Designing a minibinder for a SOUL heme-binding protein

The surface covered by the starting binder on this target, a SOUL heme-binding protein from Flavobacteriales, spans a helix, several strands and neighbouring loops, mixing aromatic, aliphatic and polar side chains. The binder has 65 residues and three helices. All structures and binding effects here are predicted by computation, and none is measured in a laboratory.

Target sequence: MIKFKILFTFLLLNTSIAMSQKYETQEYKIVDQIDKVEIRYYPSAAMIKVSADMGRNNNFGKLFRYIAGGNKSAEKIAMTTPVYMSNDNRTMEFVLPRKFISNDAPVPIDSDVETYISEPKYFAAIRYSGYSNERKEKQYKEQLINAIEEGKLKVLSDHYVLSYDGPTKFYNRRNEILIQVNYSD

Starting binder sequence: MSEDDKELLRLLIKARKKAREGSPEFDKVYNQIRDLTIKVLGIVPTMGEMFLVFPEGLEEITAME

Each variant mutates the binder and is compared with the template, the best design so far.

Problem: Is the binder predicted to bind better with p.Tyr30Leu/p.Ile43Gly?

Solution: No, worse. In the binder's second helix, Tyr30 lies against target Asn57 and Phe60, whereas leucine finds no lasting partner. Binder loop residue Ile43 rests on target Tyr131, which glycine only grazes. The binder also shifts. Both mutations remove packing surface, so either could be responsible.

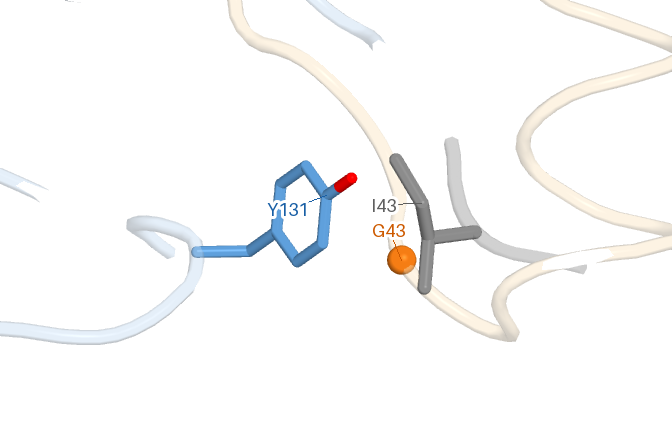
The p.Ile43Gly site beside target Tyr131, with the old side chain gray, the new residue orange and target residues blue. The close-ups each come from a single predicted structure, whose polar contacts are dashed; the text follows the consensus of the predictions, so the two can differ.

Problem: Indicate whether p.Asp5Val/p.Gly42Glu raises, lowers or preserves predicted binding.

Solution: It lowers it sharply. Asp5, in the binder's first helix, only brushes target Leu7 and Phe10, and binder loop residue Gly42 has no stable target contact. The variant cannot be placed reliably on the target, and these sparse contacts do not explain why.

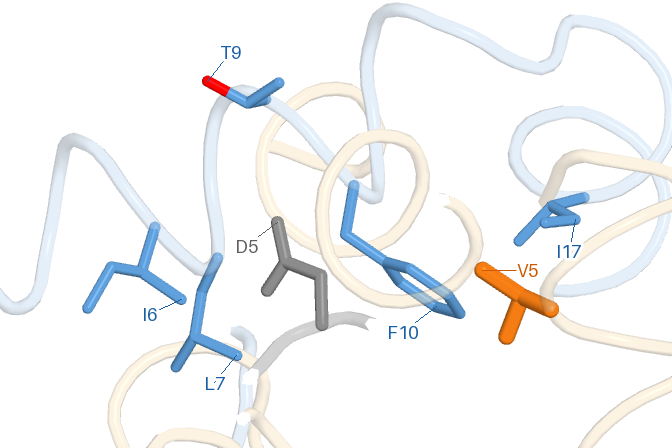
The p.Asp5Val mutation laid onto the template's pose, near target Leu7 and Phe10.

Problem: Predict the effect of p.Asp5Leu on complex formation.

Solution: Complex formation is predicted to be about the same, so the template stays. Leucine gives up aspartate's faint contact with target Leu7 and Phe10, and the binder shifts, bringing its Pro45 against target Pro167. The aspartate appears dispensable.

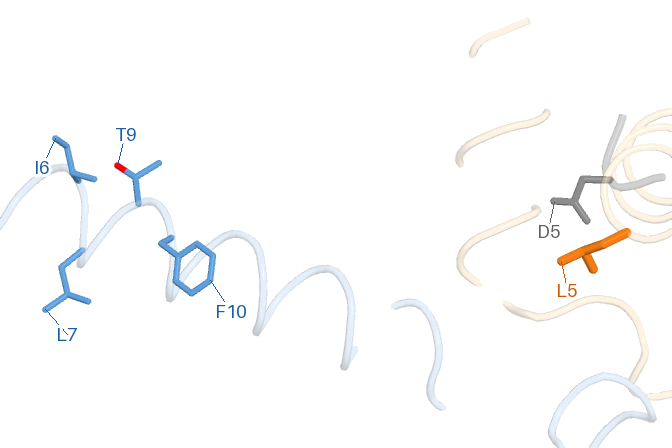
The p.Asp5Leu mutation with target Ile6, Leu7, Thr9 and Phe10.

Problem: Does p.Asp5Met/p.Gly42Glu improve modelled binding?

Solution: No, it is far worse. Neither original residue grips the target, yet the variant has no dependable bound arrangement. Since binder position 5 tolerates leucine, suspicion falls on p.Gly42Glu, common to both steep losses. Glycine may allow a loop conformation that glutamate resists, although this mutation is not tested alone.

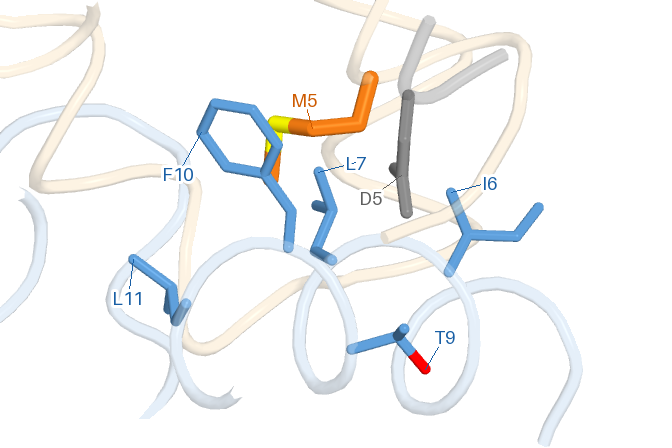
The p.Asp5Met mutation laid onto the template's pose, near target Leu7, Phe10 and Leu11.

Problem: Is p.Phe51Tyr/p.Leu52Lys expected to raise, lower or preserve binding?

Solution: It lowers it greatly. In the binder's third helix, Phe51 nestles among target Phe60, Leu63, Phe64, Met79, Val83, Met92 and Phe94. Its neighbour Leu52 meets target Met79, Val83 and Ser163 through Asp165. The variant's placement is uncertain. Burying a hydroxyl or a charge in this largely oily site probably costs favourable interactions with water.

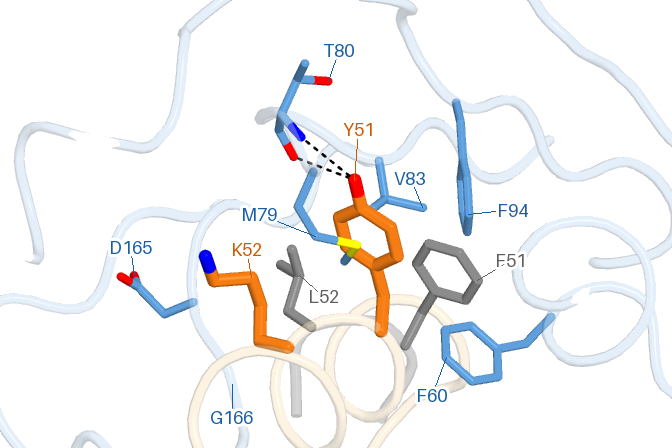
The p.Phe51Tyr/p.Leu52Lys mutations among target Phe60, Met79, Val83, Phe94 and Asp165.

Problem: Predict how p.Phe26Ser/p.Val40Phe affects complex formation.

Solution: It is predicted to be strongly disfavoured. In the binder's second helix, Phe26 covers target Phe60, Gly61 and Phe64, while Val40 has no regular partner. No convincing complex emerges. Small, polar serine plausibly forfeits the aromatic packing, but added bulk at position 40 may contribute.

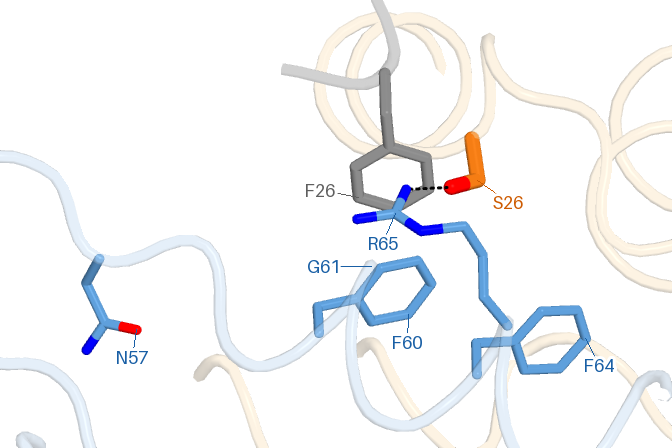
The p.Phe26Ser mutation beside target Phe60, Gly61 and Phe64.

Problem: Is binding predicted to be better with p.Asp4Met?

Solution: No, about the same, and the mutation is not kept. Neither side chain at this position in the binder's first helix engages the target consistently, so methionine's hydrophobic surface seems to go unused.

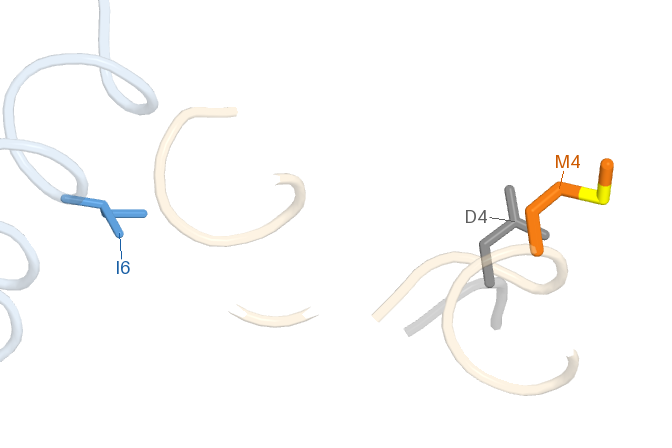
The p.Asp4Met mutation with target Ile6.

Problem: Indicate whether p.Gly22Glu/p.Glu59Ile raises, lowers or preserves computed binding.

Solution: It lowers it. Binder loop residue Gly22 just reaches target Arg65, and Glu59 in the binder's third helix holds no persistent contact. Glutamate near arginine might suggest a salt bridge, but the variant's position is too uncertain to show one. The contacts leave this loss unexplained.

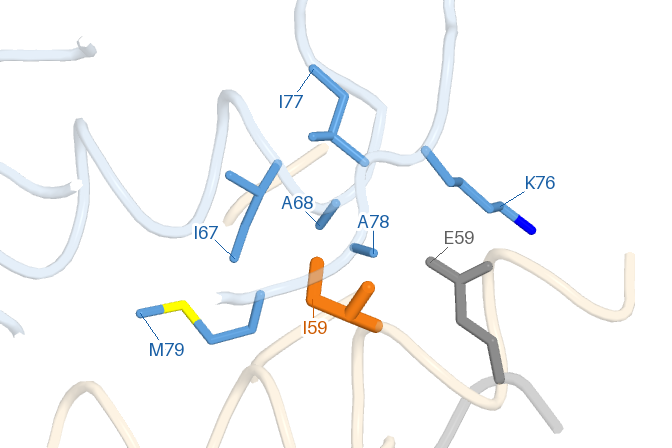
The p.Glu59Ile mutation laid onto the template's pose, near target Lys76, Ala78 and Met79.

Problem: Predict the outcome of p.Met47Arg/p.Glu56Gln for complex formation.

Solution: Complex formation is predicted to be favoured, and this variant becomes the template. Both sites are in the binder's third helix. Met47 lies against target Arg56, Phe60, Met85 and Met92; arginine keeps Phe60 and Met85, reaches Asn89 and hydrogen-bonds to Asn57. Binder Glu56 only skims target Tyr23, Ala78 and Met79, whereas Gln56 settles against Tyr23, bonds to it through its own backbone and hydrogen-bonds to the target's Gly166 backbone. Combining packing with polar bonds seems to suit these sites, though neither mutation can take sole credit.

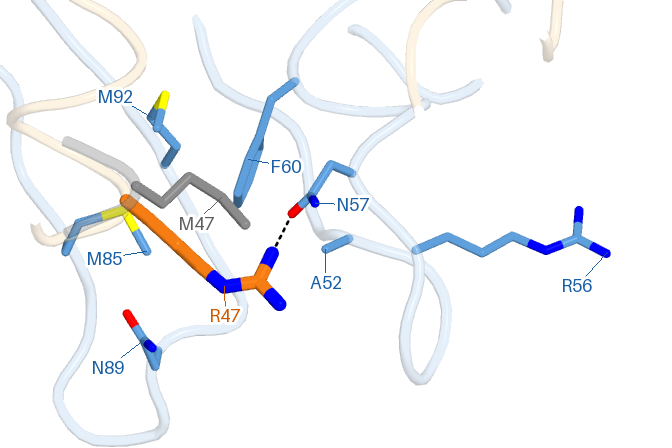
The p.Met47Arg mutation among target Asn57, Phe60, Met85 and Asn89.

Problem: Does the modelled binder bind better with p.Val53Phe/p.Pro55Leu?

Solution: Yes, better, and both mutations join the template. In the binder's third helix, Val53 touches target Pro167, while phenylalanine also reaches Phe8, Phe10 and Thr168. Binder Pro55 contacts target Met79, and leucine adds Phe64 and Ile67. The larger side chains probably fill hydrophobic space, and replacing proline may steady the helix, but their contributions cannot be separated.

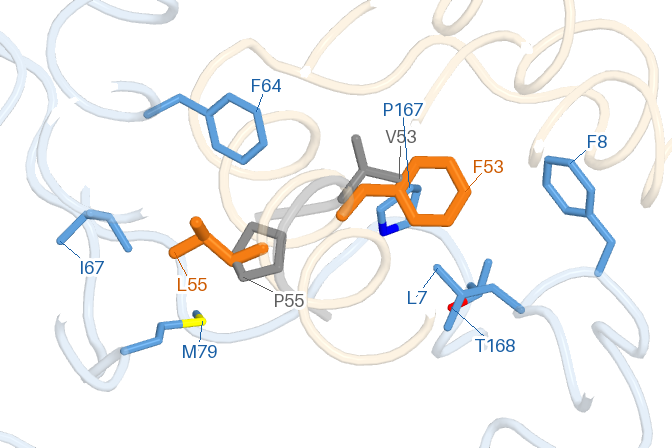
The p.Val53Phe/p.Pro55Leu mutations with target Phe8, Phe64, Ile67, Met79, Pro167 and Thr168.

Problem: Does p.Gly22Ile/p.Glu49Asp raise, lower or preserve predicted binding?

Solution: It lowers it steeply. Glu49, in the binder's third helix, forms a salt bridge with target Arg173 and a hydrogen bond to the Ser132 backbone. Aspartate, one carbon shorter, keeps only the bridge, suggesting that reach matters. Binder Ile22 leans on target Arg65 more than glycine does, but could strain its loop, so the cause remains open.

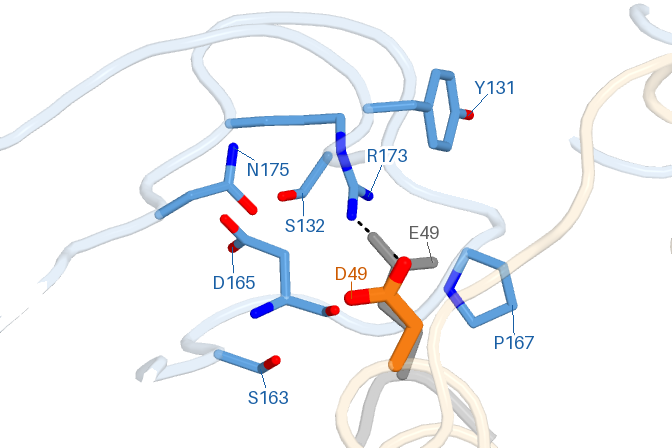
The p.Glu49Asp mutation beside target Ser132 and Arg173.

Problem: Predict what p.Glu60Val does to complex formation.

Solution: It is predicted to be favoured, and valine enters the template. Glu60, late in the binder's third helix, scarcely meets target Lys5. Valine sits against target Phe10, Leu11 and Asn14, while binder Met1, Leu8 and Val40 gain contacts along that same target helix. An uncharged side chain probably suits this hydrophobic stretch better than a carboxylate.

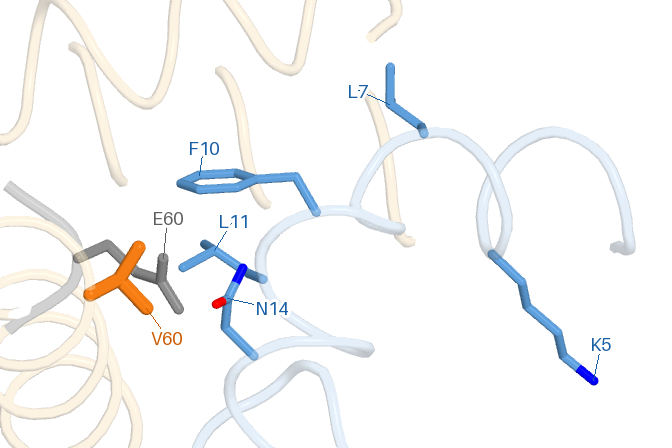
The p.Glu60Val mutation with target Lys5, Phe10, Leu11 and Asn14.

Problem: Is the binder expected to bind better with p.Val60Tyr?

Solution: No, about the same, so valine stays. Tyrosine loses the contacts with target Phe10, Leu11 and Asn14, while binder Thr62 gains one with target Lys76. Valine's particular packing therefore seems unnecessary, and its earlier benefit may owe more to removing glutamate.

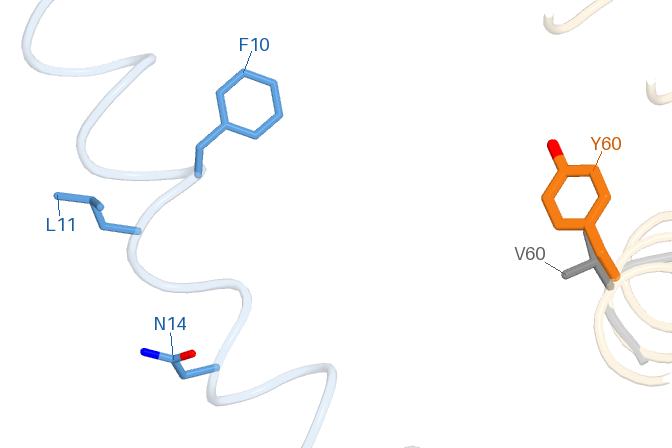
The p.Val60Tyr mutation with target Phe10, Leu11 and Asn14.

Problem: Indicate whether p.Tyr30Val/p.Ile43Tyr raises, lowers or preserves modelled binding.

Solution: It lowers it by a wide margin. Binder Val30 retains tyrosine's contact with target Phe60. Binder Tyr43 keeps target Tyr131, adds Pro167 and hydrogen-bonds to the Ser132 backbone. These local contacts do not explain the loss, although elsewhere binder Met1, Leu8 and Ala19 part from target Phe10, Leu11 and Arg65, respectively.

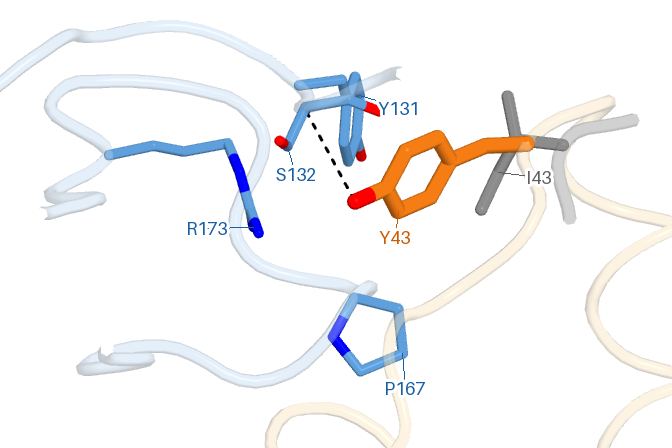
The p.Ile43Tyr mutation beside target Tyr131, Ser132 and Pro167.

Problem: Predict the effect of p.Gly22Lys/p.Phe51Trp on complex formation.

Solution: Complex formation is predicted to be disfavoured. Binder Lys22 forms a salt bridge with target Asp110 but presses a like charge against Arg65, which glycine only brushes. Binder Trp51 keeps phenylalanine's partners and adds target Ile67, yet binder Met1, Leu8 and Ala19 again lose contacts. Charge repulsion, loop strain or an oversized ring could each be responsible.

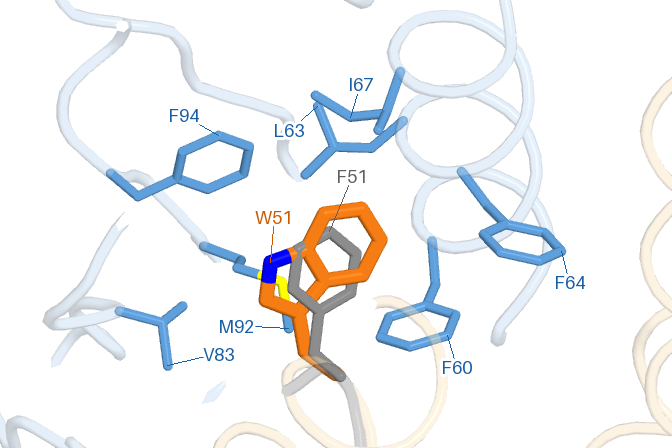
The p.Phe51Trp mutation among target Phe60, Phe64, Ile67, Val83 and Phe94.

The best design overall carries p.Met47Arg/p.Val53Phe/p.Pro55Leu/p.Glu56Gln/p.Glu60Val. It is predicted to bind far better than the starting binder, with a confidently modelled interface.

Final binder sequence: MSEDDKELLRLLIKARKKAREGSPEFDKVYNQIRDLTIKVLGIVPTRGEMFLFFLQGLEVITAME

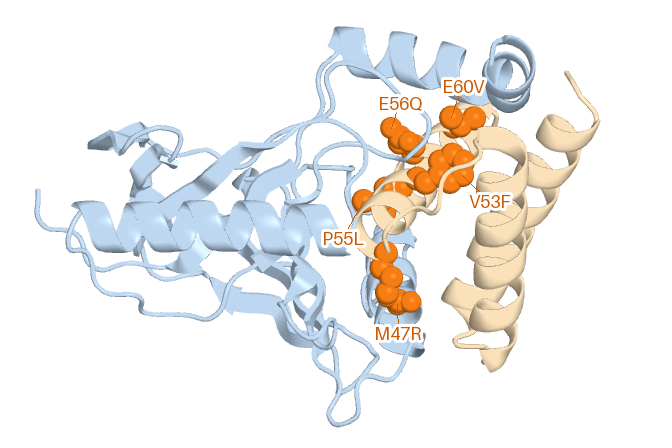
The whole final complex, with the target pale blue, the binder pale orange and side chains that differ from the start as orange spheres.

The predictions favour a hydrophobic third helix on the binder: Phe51 and Leu52 in the site around target Phe60, Met79 and Val83, Phe53 over target Pro167, and Leu55 against target Phe64 and Ile67. Binder Phe26, Tyr30 and Phe54 add aromatic cover for target Phe60, while binder Ile43 meets target Tyr131. Around this core, they favour Glu49 for reaching target Ser132 and Arg173, an uncharged valine or tyrosine at binder position 60, and binder Arg47 paired with Gln56, although that pair's hydrogen bonds do not persist in the final model.

The predictions argue against polar or oversized replacements at binder positions 51 and 52, smaller side chains at 26, 30 and 49, and replacing Ile43 or the loop glycines at 22 and 42. Each of these cautions comes from paired mutations, so it remains an inference for any single position.